Fitting a nanobody to a RelE/ParE family toxin

A site that mixes exposed hydrophobic side chains with charged and polar groups poses a double problem: a binder must cover the greasy surface while giving partners to the polar atoms it takes out of water. Here the site belonged to a RelE/ParE family toxin from a type II toxin-antitoxin system of Lactobacillaceae. None of these nanobodies was made or assayed, and all structures and binding effects are predictions.

Target sequence: MVNINKELIQKELNKLKQKDNKEYQQIERLIFALSLRGRDLNRPQAASLRDDIYELRPKKHRVLYTFLGDDVVLLSICIKSGSKVSSKDFELALKRKKNILF

Starting nanobody: QVQLQESGGGLVQAGDSLRLSCAASGRGASDYYMGWFRQAPGKEREFVAASYWGTSYADSVKGRFTISRNNAKNTVYLQMNSLKPEDTAVYYCVAFKYTLGFSSSFVTIEYYWGQGTQVTVSS

Predicted complex (target, then binder):
Amino acid sequence: MVNINKELIQKELNKLKQKDNKEYQQIERLIFALSLRGRDLNRPQAASLRDDIYELRPKKHRVLYTFLGDDVVLLSICIKSGSKVSSKDFELALKRKKNILF
Amino acid sequence: QVQLQESGGGLVQAGDSLRLSCAASGRGASDYYMGWFRQAPGKEREFVAASYWGTSYADSVKGRFTISRNNAKNTVYLQMNSLKPEDTAVYYCVAFKYTLGFSSSFVTIEYYWGQGTQVTVSS
């Protein structure tokens, strides 16, 4: 079990709750599953990307996250676009990950 | 405080079945979700199954293990079929719920562990 920090994406989550509550609820269920299972969470709910960055897999979005000891930090949320997270969306998550290490 | 009492462990042969039970008691016990973790000798405690607003299983036990809950008794069950030697472990019941920190942006799990029950599967 792991603690989850949503601060970096909380504004986006609040907007999504208003815009598309069904998608928001699915994301919250995935965050709960992640808090329970940690690194054991796998497809179809989550997947590993690279550089110790992972994705939660709701219907319309991807939520990028990383581990910091026994904690999880949610790094970014992006719209699902094809089969892969775009280079631009991944680089935002990677930039934010580097910032929490310092 | 929530107290957990596991039962149903034992020594069985490969291919056998066992049913684990865990009863939760104490203040607010009905407010907790319940699940099972296990720890094999020399390994870290790993997730097995949980009952919350659905069910969730580790890949290694899908199709063989079934979690169920009797809410009136605050009791969770783990039906373990087609047991393999690699299922040998101490099985821990867990009661857990989602707790928010000082701001809604922090998620913590409040949890209580049982004492564990030994399951041994011989070949």
């Amino acid at each position: 079990m792991v603690n989850i920090n949503k601060e970096l994406i909380q504004k986006e989550l609040n907007k999504l709750k208003q815009k598309d509550n069904k998608e928001y609820q699915q994301i919250e269920r995935l965050i709960f599953a992640l808090s329970l299972r940690g690194r054991d969470l796998n497809r179809p709910q989550a997947a590993s990307l690279r550089d110790d960055i992972y994705e939660l897999r709701p219907k319309k979005h991807r939520v990028l996250y990383t581990f910091l000891g026994d904690d999880v930090v949610l790094l970014s949320i992006c719209i699902k676009s094809g089969s892969k997270v775009s280079s631009k969306d991944f680089e935002l998550a990677l930039k934010r990950k580097k910032n929490i290490l310092f | 405080q929530v107290q957990l009492q596991e039962s149903g462990g034992g020594l069985v042969q490969a291919g056998d079945s066992l049913r684990l039970s865990c009863a939760a008691s104490g203040r607010g016990a009905s407010d907790y979700y319940m699940g099972w973790f296990r720890q094999a000798p020399g390994k870290e405690r790993e997730f097995v199954a949980a009952s919350y607003w659905g069910t969730s299983y580790a890949d290694s036990v899908k199709g063989r293990f079934t979690i169920s809950r009797n809410n009136a008794k605050n009791t969770v069950y783990l039906q373990m079929n087609s047991l393999k030697p690699e299922d040998t472990a101490v099985y821990y019941c867990v009661a857990f719920k989602y707790t928010l920190g000082f701001s809604s942006s922090f998620v913590t799990i409040e949890y209580y562990w049982g004492q564990g029950t030994q399951v041994t599967v011989s070949s």

Numbering runs sequentially along each chain and follows no antibody scheme. Initially, the nanobody's CDR3 loop paired backbone to backbone with target Ile4 and Lys6, while aromatic side chains from its loops and framework covered target Met1, Phe32 and Leu36. Each candidate added one mutation to the current lead, at first this starting design.

With phenylalanine in place of Trp53 in CDR2, computed binding went down. The tryptophan had rested against target Arg29 and Phe32. A smaller ring may cover them less well, although the candidate could not be placed reliably enough to tell.

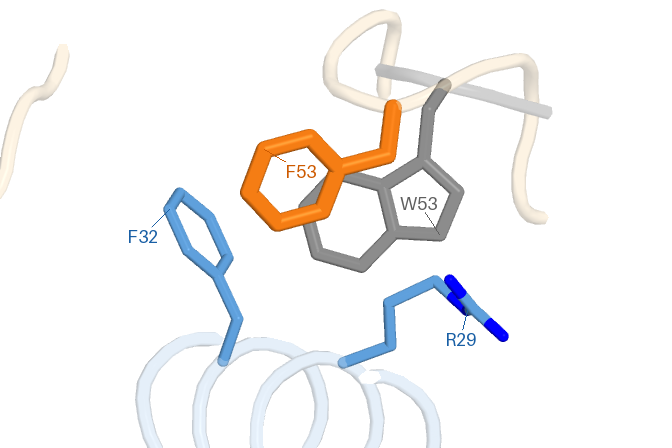
Phenylalanine (orange) in place of binder Trp53 (gray), with target Arg29 and Phe32 (blue). The close-ups each come from a single predicted structure, whose polar contacts are dashed; the discussion ignores those that don't recur across predictions.

Valine in place of Ser105 in CDR3 scored below the current lead. The serine had touched target Glu7 and hydrogen-bonded to Gln10 and the Lys6 backbone. Valine's branching might disturb the loop, but no dependable structure emerged.

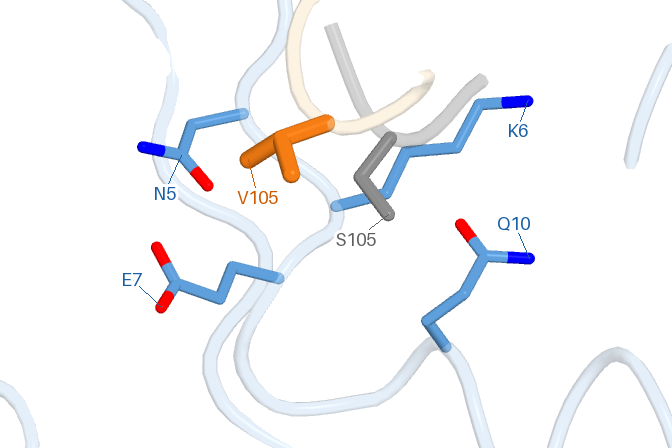
Valine in place of binder Ser105, with target Lys6, Glu7 and Gln10.

Tyrosine in place of Phe106 in CDR3 came out ahead in the prediction and was kept. Phenylalanine had lain against target Asn5 and Glu7, whereas tyrosine touched Asn5 and hydrogen-bonded to target Asn3 and Asp71. The added hydroxyl probably suited these polar surroundings better than a bare ring.

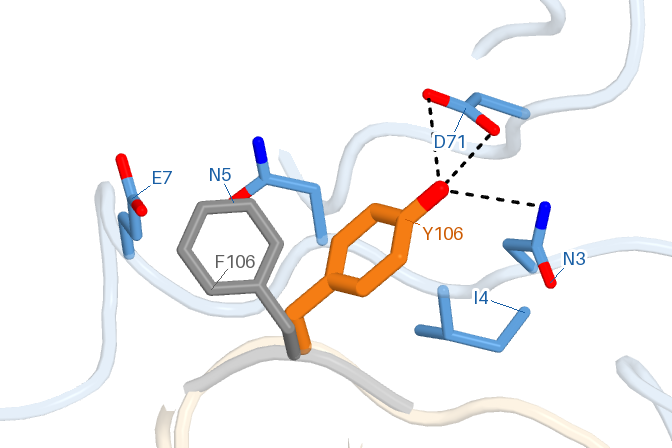
Tyrosine in place of binder Phe106, with target Asn3, Asn5 and Asp71.

Valine in place of Ile109 in CDR3 sent computed binding far down. Isoleucine had fitted against target Met1, Phe32 and Ser35. The candidate's placement was uncertain, but so large a cost for one carbon suggests that this space needed filling.

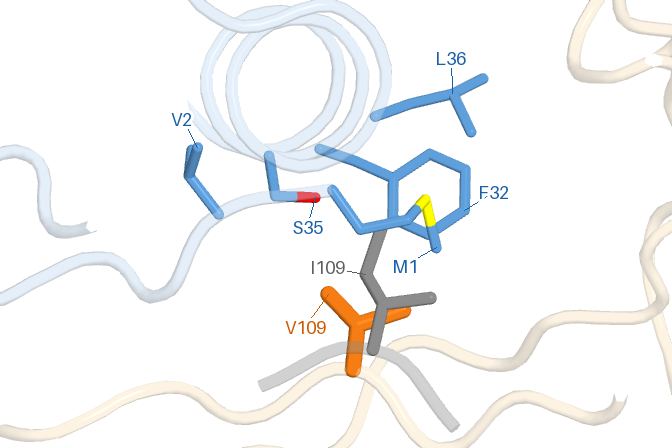
Valine in place of binder Ile109, with target Met1, Phe32 and Ser35.

Phenylalanine in place of Tyr98 in CDR3 scored above the current lead and was carried forward. The ring stayed on target Phe32 and also reached Ser35. Binder Val107 gained contact with that phenylalanine as Tyr33 and Tyr52 lost it, and binder Ile109 gained a backbone hydrogen bond to target Asn3. Shedding the hydroxyl may have let CDR3 settle onto this hydrophobic patch.

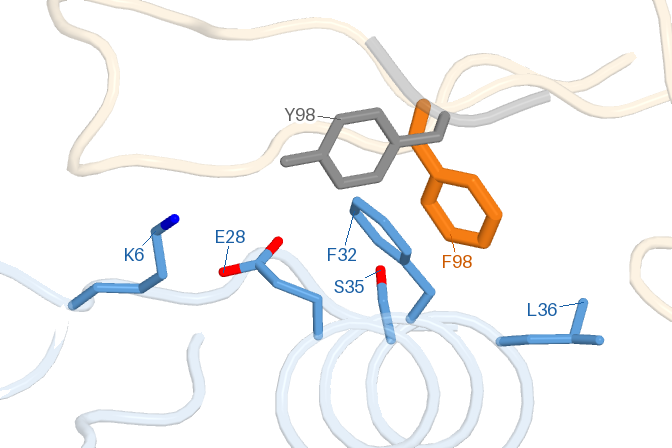
Phenylalanine in place of binder Tyr98, with target Phe32 and Ser35.

A candidate with proline in place of Ser105 came out far behind in the prediction. Proline lacks serine's hydroxyl and constrains the backbone, so it could have upset the hydrogen bonds to target Gln10 and Lys6. Without a trustworthy structure, the cause stayed open.

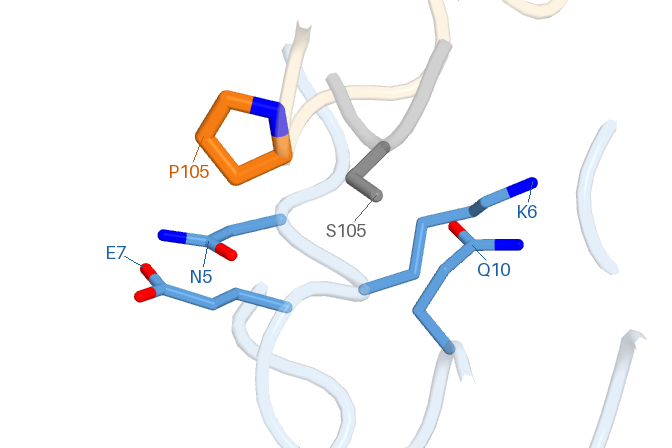
Proline in place of binder Ser105, with target Lys6, Glu7 and Gln10.

With tryptophan in place of Tyr111 in CDR3, computed binding went down steeply. Tyrosine had leaned on target Met1. The larger ring may have been too bulky there, though no reliable arrangement was found for it.

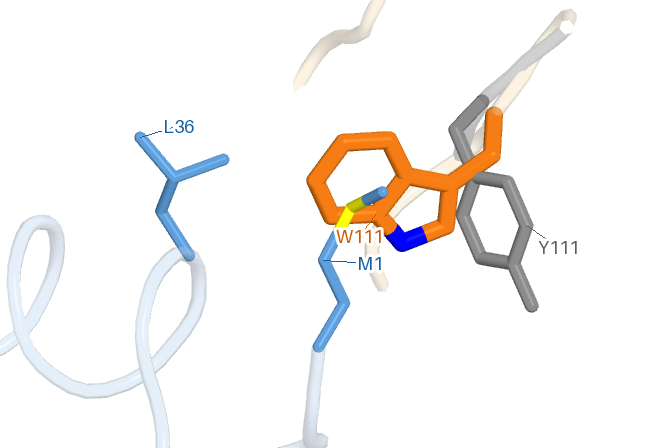
Tryptophan in place of binder Tyr111, laid onto the earlier design's pose, with target Met1 and Leu36.

With alanine in place of Tyr111, computed binding went up, and this candidate became the current lead. Alanine still touched target Met1, while contact with target Ser35 passed from binder Phe98 to Ile109. Alanine thus scored above tyrosine, and tyrosine far above tryptophan, an order suggesting limited room.

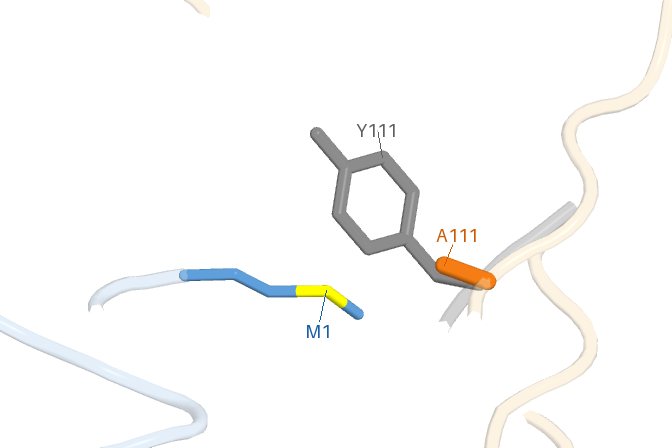
Alanine in place of binder Tyr111, with target Met1.

Tyrosine in place of Asp59 in CDR2 left computed binding about level and was not adopted. A hydrogen bond to target Asn42 gave way to a glancing contact with target Asp40, so that bond probably contributed little.

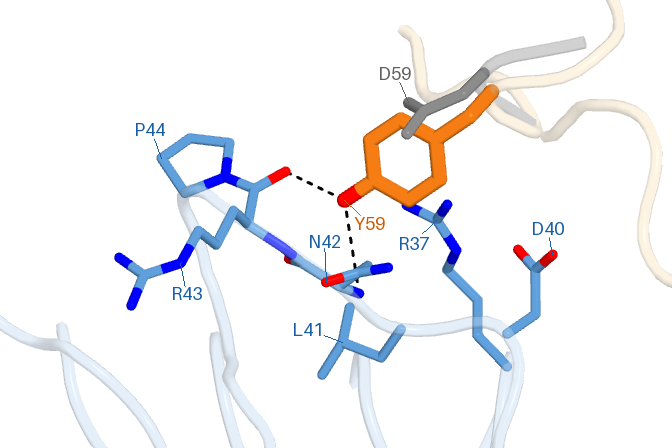
Tyrosine in place of binder Asp59, with target Asp40 and Asn42.

Aspartate in place of Ser56 in CDR2 came out ahead in the prediction and was retained. Serine had only grazed target Arg37, but aspartate lay against it and formed a salt bridge. Pairing a negative carboxylate with the positive arginine is the likely explanation, although binder Ser105 also regained a hydrogen bond to target Gln10.

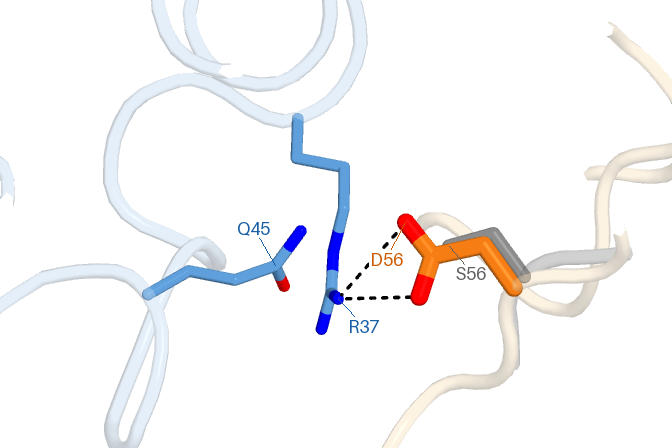
Aspartate in place of binder Ser56, with target Arg37 and Gln45.

Arginine in place of Thr108 in CDR3 scored below the current lead. Both side chains touched target Asn3, and binder Phe47 even gained a backbone hydrogen bond to target Asp40. The contacts did not explain the decline.

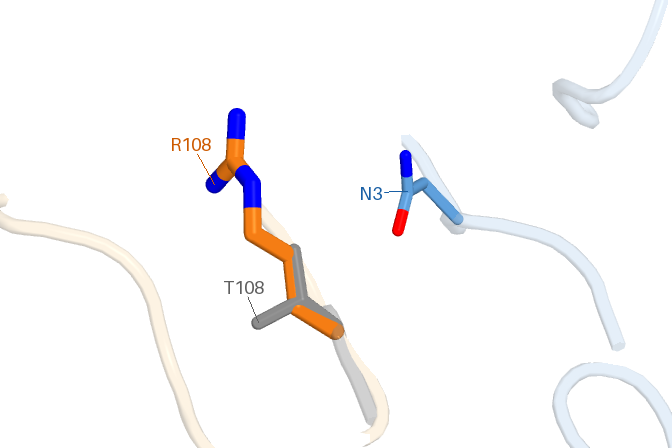
Arginine in place of binder Thr108, with target Asn3.

Phenylalanine in place of Val107 in CDR3 drove computed binding far down. It kept valine's backbone bond to target Ile4 and its contacts with Ile4, Lys6 and Phe32, and added target Ile31. However, binder Asp56 lost its packing against target Arg37, and binder Ser105 its bond to target Gln10. Accommodating the ring may have strained the fit elsewhere.

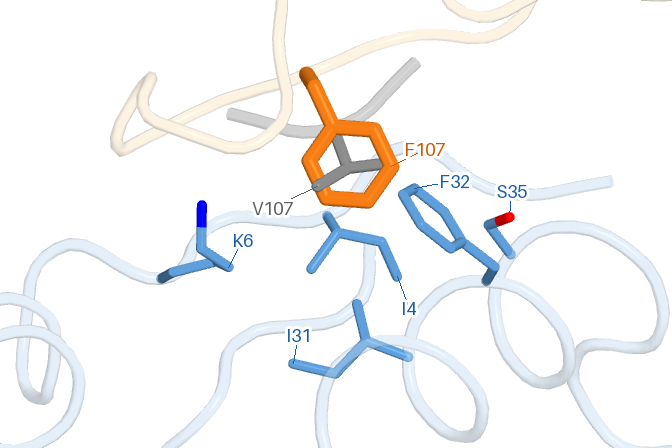
Phenylalanine in place of binder Val107, with target Ile4, Lys6, Ile31 and Phe32.

Proline in place of Ser105, now in a binder carrying Ala111 and Asp56, scored about even with the current lead and was not kept. It preserved the backbone bond to target Lys6 and the contact with Glu7 but lost the Gln10 bond, while binder Tyr106 lost its bond to target Asp71. The earlier large penalty therefore seems to have depended on the surrounding design.

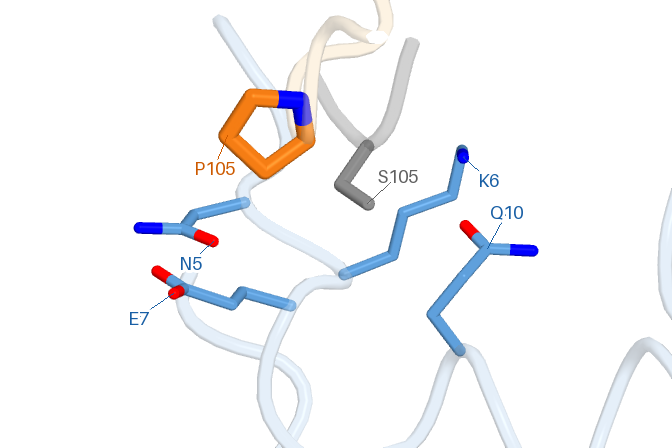
Proline in place of binder Ser105, with target Asn5, Lys6, Glu7 and Gln10.

Glycine in place of Ser103 in CDR3 made little difference to computed binding, and the current lead stood. Neither residue touched the target consistently, which probably explains the tolerance.

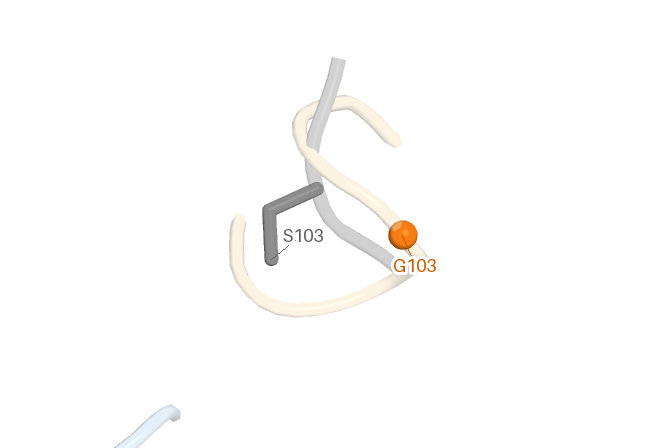
Glycine in place of binder Ser103, with no target residue close enough to draw.

Tryptophan in place of Tyr57 in CDR2 came out behind in the prediction. Tyrosine had merely brushed target Arg37, whereas the new residue made a backbone hydrogen bond to it. That apparent gain left the outcome unexplained.

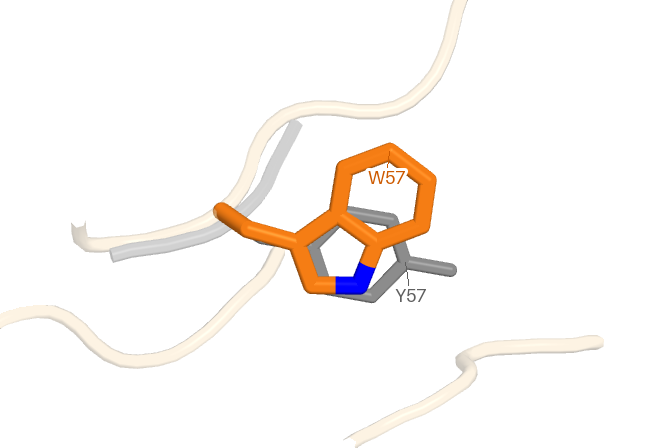
Tryptophan in place of binder Tyr57, with no target residue close enough to draw.

With leucine in place of Phe98, computed binding went down. Leucine still met target Phe32, but binder Val107 lost contact with that ring as binder Tyr33, Tyr52 and Phe96 gained it. Given the earlier tyrosine result, this position seemed to prefer a flat ring without a hydroxyl.

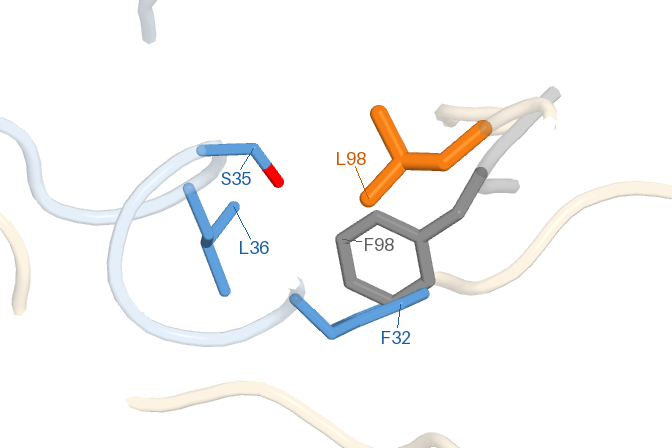
Leucine in place of binder Phe98, with target Phe32, Ser35 and Leu36.

Tyrosine in place of Phe96 in CDR3 scored below the current lead. It kept the contact with target Leu36, added Met1 and Phe32, and hydrogen-bonded to target Ser35. Meanwhile, binder Ser105, Val107 and Thr108 lost contacts, so making room for the hydroxyl may have unsettled the rest of the loop.

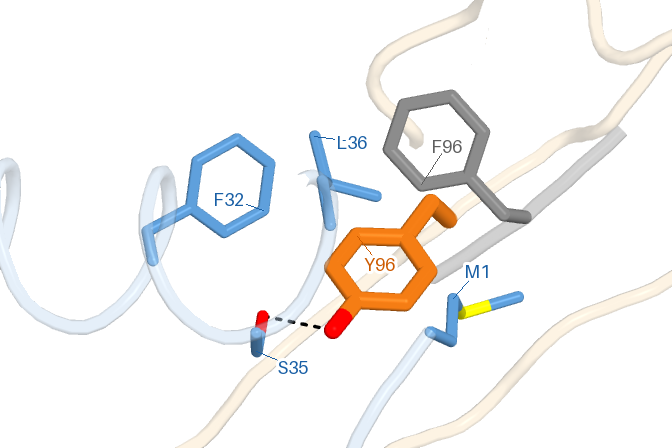
Tyrosine in place of binder Phe96, with target Met1, Phe32, Ser35 and Leu36.

Leucine in place of Ala50 in CDR2 came out far behind in the prediction. Alanine had scarcely reached target Leu36, while leucine pressed on both it and Phe32. The nanobody shifted, separating its Phe37 from target Met1 and its Trp53 from target Phe32. The extra bulk probably acted as a wedge.

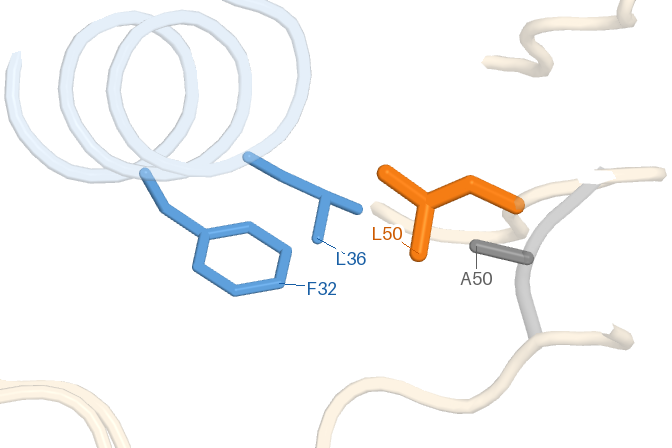
Leucine in place of binder Ala50, with target Phe32 and Leu36.

Alanine in place of Val94, at the base of CDR3, brought computed binding down. Valine had touched target Met1, but alanine made no lasting contact. The nanobody shifted and its Ser105 lost hold of target Glu7 and Gln10, suggesting that valine had helped to seat it.

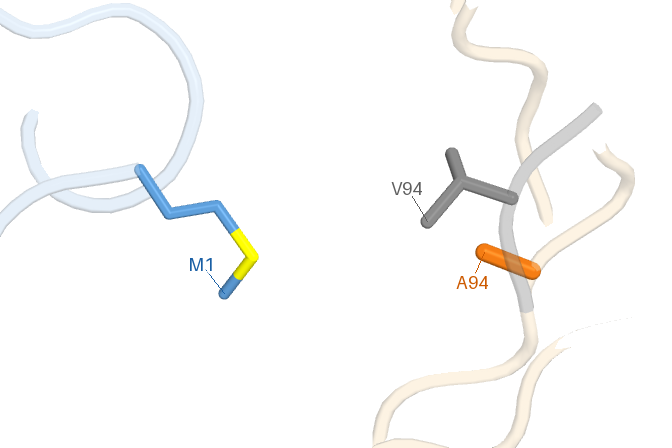
Alanine in place of binder Val94, with target Met1.

The best design overall carried four mutations, giving it Asp56, Phe98, Tyr106 and Ala111. It came out far ahead of the start in the prediction, with a confidently modelled interface.

Final nanobody: QVQLQESGGGLVQAGDSLRLSCAASGRGASDYYMGWFRQAPGKEREFVAASYWGTDYADSVKGRFTISRNNAKNTVYLQMNSLKPEDTAVYYCVAFKFTLGFSSSYVTIEAYWGQGTQVTVSS

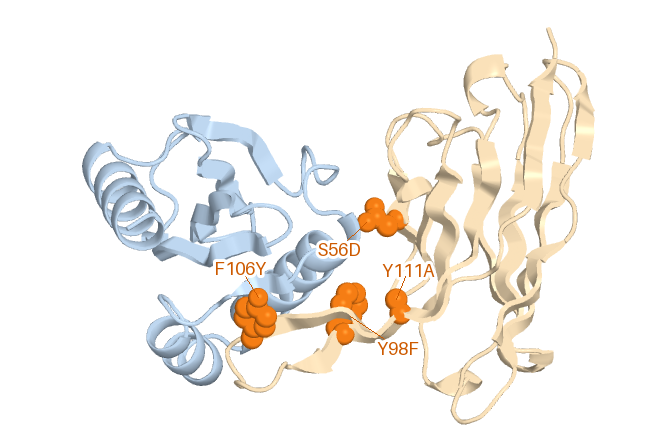
The final complex, with the target pale blue, the binder pale orange and the side chains that differ from the start as orange spheres.

The predictions favored a closely fitted hydrophobic cover over target Met1, Phe32 and Leu36. On the binder, that meant tryptophan at 53, phenylalanine at 96 and 98, valine at 94 and 107, and isoleucine at 109, supported by framework Phe37, Phe47 and Trp113, which were never varied. Around this core, they favored matched polar partners: a tyrosine hydroxyl at binder position 106 for target Asp71, and a carboxylate at binder position 56 for target Arg37, with CDR3 still paired to the backbone of target Ile4 and Lys6.

They disfavored bulk at binder positions 50, 107 and 111, smaller side chains at 53, 94, 98 and 109, and ring hydroxyls at 96 and 98. Tryptophan at 57, valine at 105 and arginine at 108 also fell behind, and proline at 105 was neutral at best. A new contact was no guarantee of better predicted binding, especially when the rest of the interface had to move to allow it.